This site asks a binder to cover a stretch of β-strands and neighbouring loops where charged, polar and hydrophobic side chains lie side by side. Burying the greasy ones also takes water away from their polar neighbours, which then need new partners. The target is a GNAT family acetyltransferase from the Terrabacteria group, possibly a single domain of it.

Target sequence: MMFKQEPGRFYINDESGKMIAEITYKYIGEYIAATHTFVDPVLRGQGIAQKLVDEVVRLSRSEGKKIDPVCPYVKNLFEKDMQYSDVYLKR

The binder is a helical minibinder of 66 residues that initially has no reliable placement on the target.

Starting sequence: GAAEYAKMSLEELEEVRERLIRQAQAAEARLTRLHRQGDRYWREIRRVRRYYDRLFDEVELIAAAQ

A model of the two together, with the target as the first chain:
Amino acid sequence: MMFKQEPGRFYINDESGKMIAEITYKYIGEYIAATHTFVDPVLRGQGIAQKLVDEVVRLSRSEGKKIDPVCPYVKNLFEKDMQYSDVYLKR
Amino acid sequence: GAAEYAKMSLEELEEVRERLIRQAQAAEARLTRLHRQGDRYWREIRRVRRYYDRLFDEVELIAAAQ
């Protein structure tokens, strides 16, 4: 699945051009804040939200900046899944 | 702004940050509701996005003051 990217944002559209999922993020000094995650309810159960988080995690690992999970979805994911422990900015 | 934050204790700065984050989460919820209604609300979506971006600008200023 290919996500589109623009500054501060990964997203996907369906075939009609409707935006159906996104994650937003912002650079805050030495870290990245994961700020908003949206997945159209019709897409639930397909793991799309975690795939969007993984795109931000890729930036985190490539740039050496930790992620502050401001978005509740991302925070819960980082709390439950130890694969993100290297990128999780705990406060 | 920045001048105000420079005068605050670390405890006061964290309280302001937490308040800003709660405001950002409320804006996130509004943005989610607008997206479910479709692109016909593009102006309101843009306005809400700008608002929550400004909240994170303030969070960045708080981080710089710590």

All structures and outcomes here are computed by a structure prediction model rather than measured, and real binding may differ.

## Round 1: E28N/F56A/E60K

With E28N/F56A/E60K, the binder ranks lower than the starting design, which remains the running best. The changes neutralise an acid on helix 2, and remove a ring and reverse a charge on helix 3. Neither design docks convincingly, so contacts cannot explain the difference.

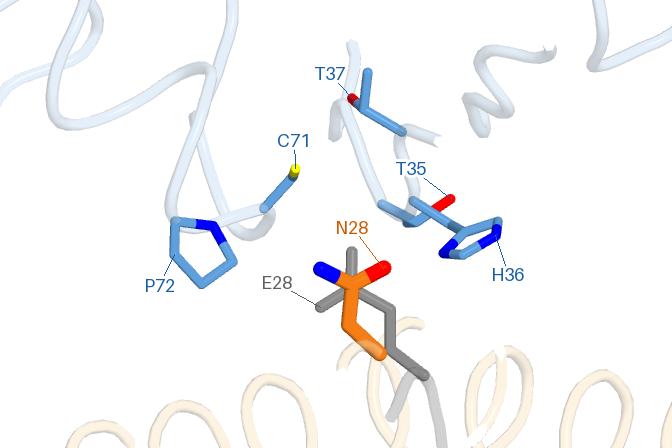
E28N near target T35, H36, T37 and P72, with the old side chain gray, the new one orange and target residues blue. These views use one predicted model apiece and draw its polar contacts as dashes; the text counts only contacts that most of the models share.

## Round 2: R17E

R17E, a charge reversal on helix 2, comes out behind in the prediction and is dropped. The binder's placement stays uncertain, leaving no particular interaction to blame.

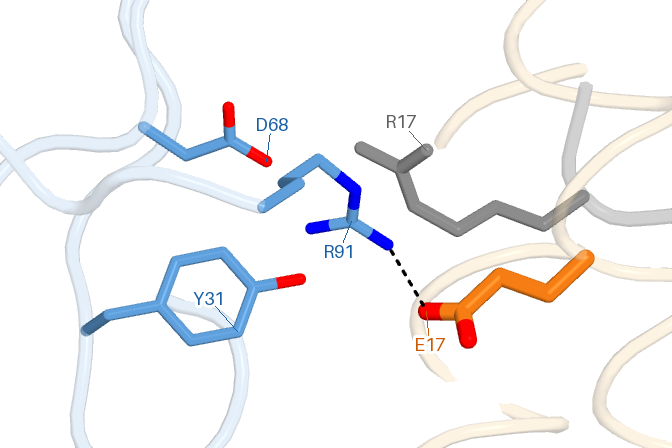
R17E with target Y31, D68 and R91.

## Round 3: Y52H

Y52H, on helix 3, ranks far higher and becomes the running best. The binder now takes a defined position, with H52 resting against target T35 and hydrogen bonding to its backbone. Histidine is shorter than tyrosine and carries polar atoms within its ring, which plausibly lets it meet the strand backbone while the helix sits close.

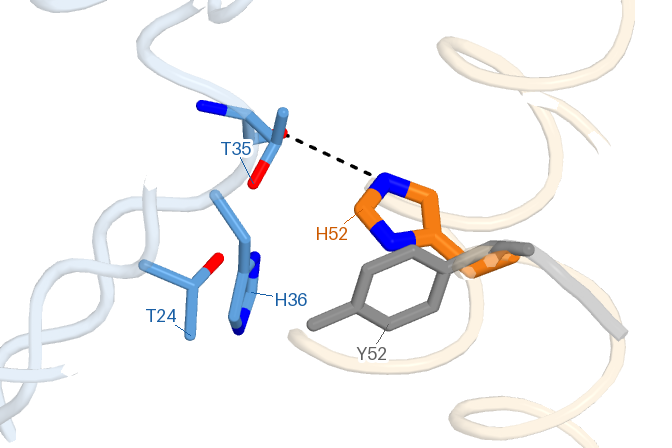
Y52H beside target T24, T35 and H36.

## Round 4: T32D

T32D, on helix 2, is predicted to be very damaging. Threonine only grazes target H36, T37 and F38, whereas aspartate hydrogen bonds to H36. Binder R17 also gains a salt bridge with target D68, but H52 loses its bond to the backbone of target T35. That loss, and the cost of drawing a carboxylate out of water, may outweigh the gains. T32 stays.

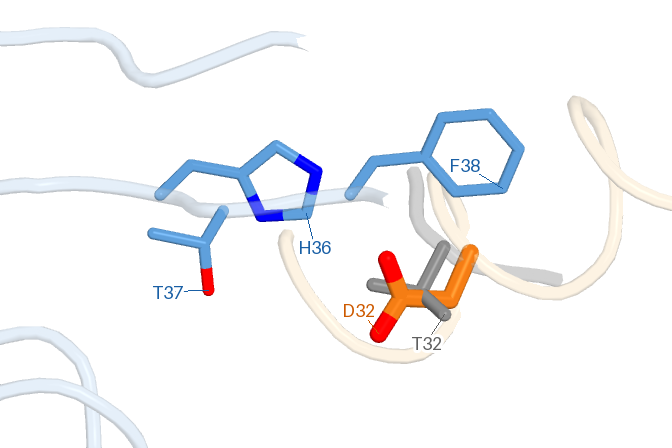
T32D with target H36, T37 and F38.

## Round 5: E28D/F56H/E60R

The combination E28D/F56H/E60R gives a far poorer predicted binder and is discarded. In the running best, E28 hydrogen bonds to target H36, F56 lies against target K26, T35 and V70, and E60 skims target K26, Y27 and I28. The variant has no dependable placement. A shorter acid, a more polar ring or a positive charge near the target's lysine could each contribute.

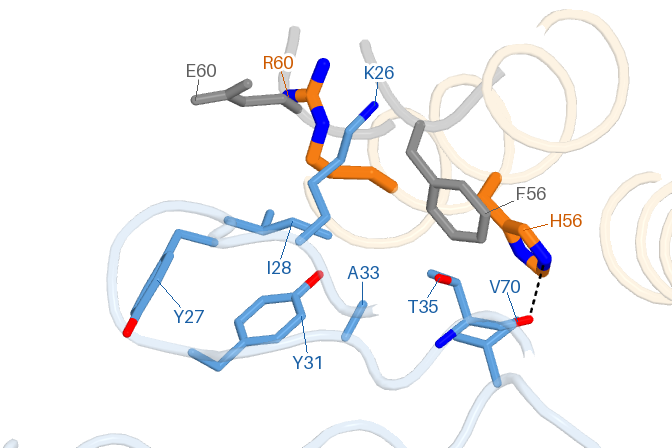
F56H/E60R among target K26, Y27, I28, T35 and V70.

## Round 6: E28G/H35Y/F56I

E28G/H35Y/F56I is predicted to bind much more tightly, and all three changes join Y52H in the running best. On helix 2, G28 hydrogen bonds to target H36 through its backbone, replacing the contact made by glutamate. Y35 keeps histidine's contacts with target M19 and F38, reaches H36 and E22 as well, and hydrogen bonds to E22. On helix 3, I56 still meets target K26 and T35 but gives up V70.

Elsewhere, binder Q25 settles against target P72, and T32 gains a hydrogen bond to target H36 and contact with F38, while H52 loses its bond to the target backbone. Removing the side chain at 28 may let helix 2 sit closer, though no single change can take the credit.

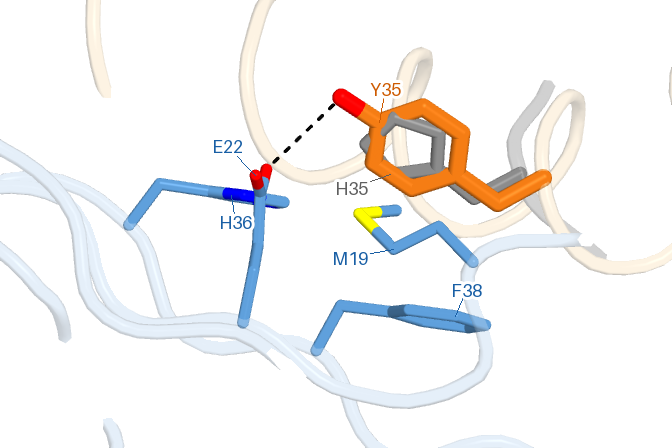
H35Y with target M19, E22, H36 and F38.

## Round 7: Y35F

Y35F is predicted to be tolerated, ranking about level with the running best, which keeps tyrosine. Phenylalanine touches the same target residues, M19, E22, H36 and F38, but cannot hydrogen bond to E22. This suggests that the ring's fit matters more than the hydroxyl.

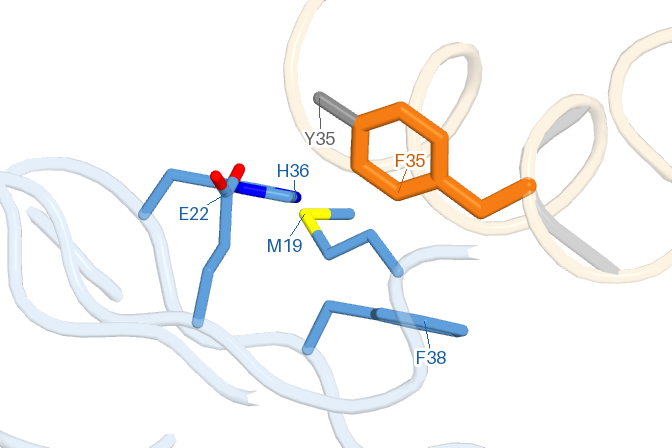
Y35F with target M19, E22, H36 and F38.

## Round 8: G28H/L31T/E60L

G28H/L31T/E60L ranks lower and is not kept. H28 leans on target H36 and F38 in place of glycine's backbone hydrogen bond, and T31 loses leucine's contact with H36. L60 gives up the salt bridge to target K26 and only brushes that area. The binder shifts, with Q25 and T32 losing their hydrogen bonds and Y35 gaining contact with target K18. Both helices are disturbed, so the cause cannot be narrowed down.

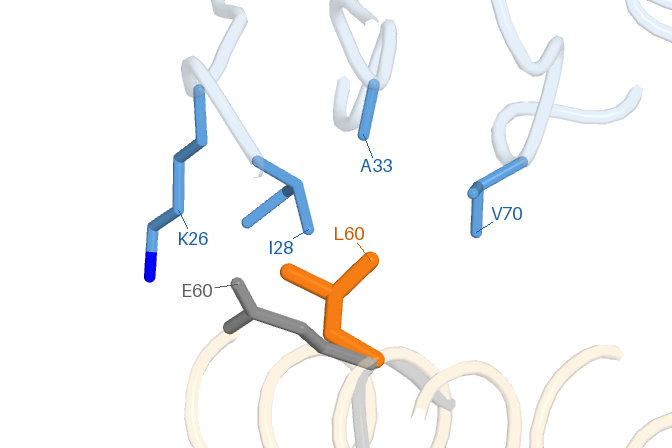
E60L near target K26, I28, A33 and V70, with the old binder laid onto the new pose.

## Round 9: E60N

On its own, E60N is predicted to bind more weakly, so E60 stays. Asparagine keeps contact with target I28 but loses both the packing and the salt bridge that glutamate makes with K26. Binder H52 regains its bond to the backbone of target T35, apparently without compensating. An acid that reaches the lysine seems valuable here.

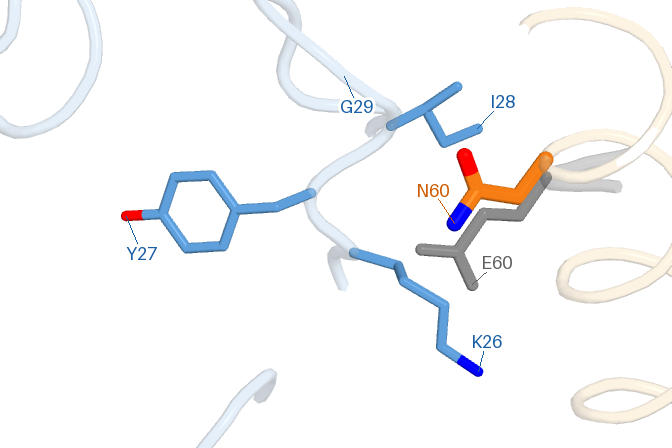
E60N beside target K26, Y27, I28 and G29.

## Round 10: D57T

D57T, about one turn from E60 on helix 3, comes out behind in the prediction. Aspartate's salt bridge with target K26 becomes a hydrogen bond from neutral threonine, and binder E60 no longer lies against that lysine. The likely reading is that K26 is better held by charged partners, and D57 is retained.

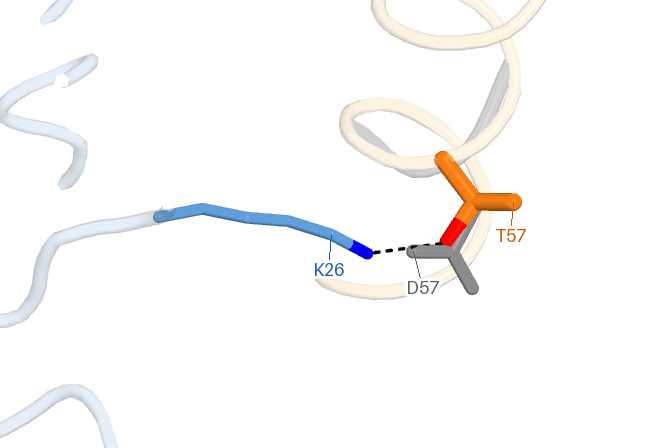
D57T with target K26.

## Round 11: Y35W/R49S/V59Y

Y35W/R49S/V59Y ranks far lower and is set aside. Tryptophan keeps target M19 and F38 but loses E22 and H36, while serine forfeits the salt bridge from R49 to target E22. Where valine made only glancing contact, Y59 meets target I28 and V70 and hydrogen bonds to target Y31, D68 and R91. Meanwhile binder G28, L31 and T32 lose their interactions with target H36. The gains at 59 appear unable to offset the losses, although V59Y alone is untested.

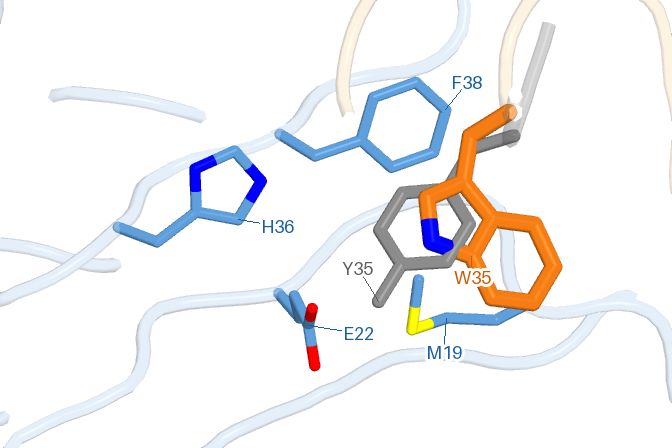
Y35W with target M19, E22, H36 and F38.

## Round 12: L31G/R49V/I56F

The prediction puts L31G/R49V/I56F far behind, leaving the running best unchanged. The changes remove the leucine that touches target H36 and the arginine that pairs with target E22, and restore a ring in place of the isoleucine against K26 and T35. No trustworthy placement remains. Since F56 allowed a defined position in round 3, the other changes are more suspect, but neither is isolated.

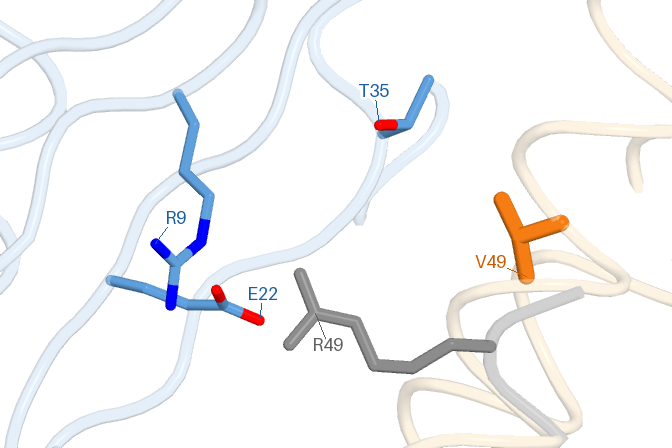
R49V near target R9, E22 and T35, with the variant laid onto the earlier design's pose.

## Round 13: Y35W/H52Y/E60D

Y35W/H52Y/E60D is a much poorer predicted binder and is rejected. Beforehand, Y35 covers the patch around target F38, H52 touches target T35 and E60 pairs with target K26; afterwards the docking is too uncertain to read. Reversing round 3 is a plausible cause, though the bulkier ring at 35 and shorter acid at 60 may share the blame.

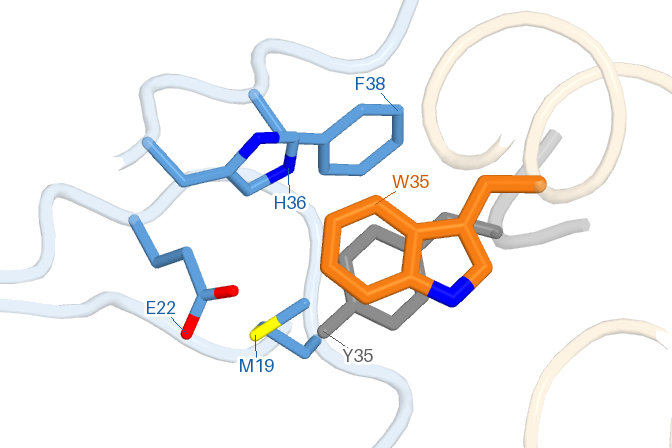
Y35W shown against target M19, E22, H36 and F38.

## Round 14: R17F/R49E/D57E

Together, R17F/R49E/D57E are predicted to be strongly damaging, and none is kept. Binder R17 and R49 each sit near a like charge, target R91 and R9 respectively, but R17 also rests against R91 and R49 pairs with target E22. Neither F17 nor E49 holds a lasting contact, while E57 preserves the bridge to target K26. The binder shifts, losing the interactions of I21 and Q25 with target V70. Any relief from repulsion seems too small to cover these losses.

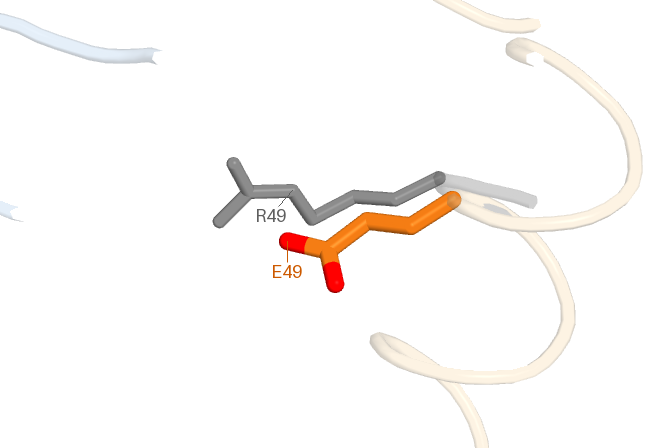
R49E, with the old binder laid onto the new pose and no target residue close enough to draw.

## Round 15: L31Y

L31Y ranks lower, so leucine stays on helix 2. The tyrosine contacts target F38 instead of H36, and binder G28 and T32 both lose their hydrogen bonds to H36. Binder Y35 trades its bond to target E22 for one to the backbone of M19. The larger side chain probably nudges this part of the helix out of register.

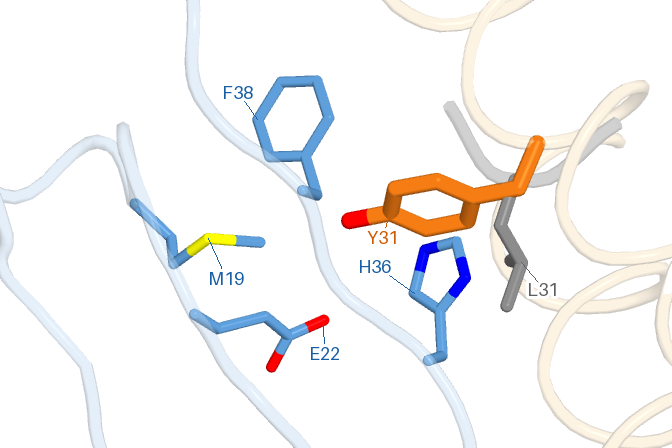
Binder change L31Y with target M19, E22, H36 and F38.

## Round 16: Y35E/R49H/E60R

With Y35E/R49H/E60R, the design is predicted to bind more weakly, and the running best stands. E35 touches target F38 and hydrogen bonds to H36, but loses M19 and brings a negative charge close to E22. H49 and R60 make only faint contact, giving up the salt bridges to target E22 and K26. Binder G28 and T32 again lose their bonds to H36. Poorer charge matching is a reasonable explanation, without singling out a position.

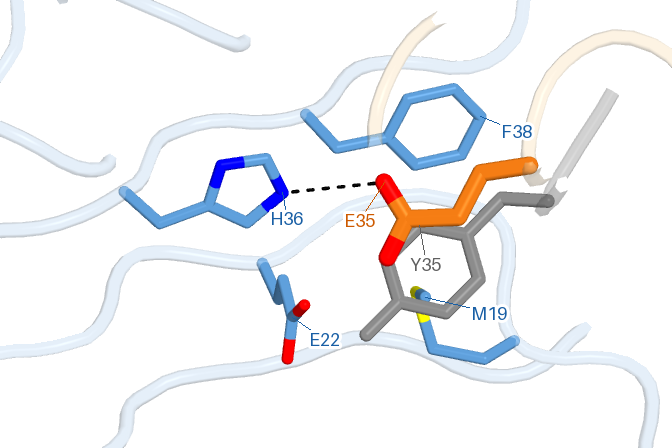
Y35E with target M19, E22, H36 and F38.

## What this target asks of a binder

The best design overall is that of round 6, carrying E28G/H35Y/Y52H/F56I. It ranks far higher than the start, and its interface is predicted with confidence.

Final sequence: GAAEYAKMSLEELEEVRERLIRQAQAAGARLTRLYRQGDRYWREIRRVRRYHDRLIDEVELIAAAQ

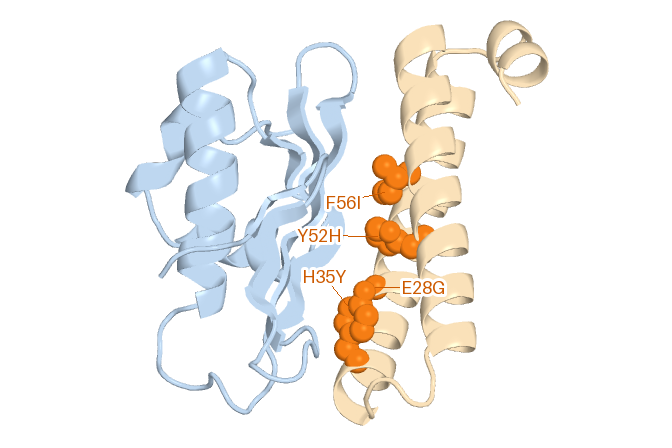
The final complex, with the target pale blue, the binder pale orange and side chains that differ from the start as orange spheres.

On helix 2, the predictions favor a close fit around target H36 and F38: glycine at 28, leucine at 31, threonine at 32, and tyrosine or phenylalanine at 35. Binder I21 and Q25 extend the interface to target V70 and P72, and R36 reaches F38 and P41, though these positions are never varied.

On helix 3, they favor histidine over tyrosine at 52, against target T35, and the acids D57 and E60 around target K26. Hydrophobic I56 lies against both of those target residues, and R49 pairs with target E22. The support for G28, R49 and I56 comes only from combined changes and is less certain.

The predictions argue against aspartate at 32, tyrosine at 31 and neutralising 57 or 60, and more tentatively against tryptophan or glutamate at 35 and a positive charge at 60. They favor keeping the fit around target H36 and the salt bridges intact, since new contacts gained at their expense repeatedly leave the design behind.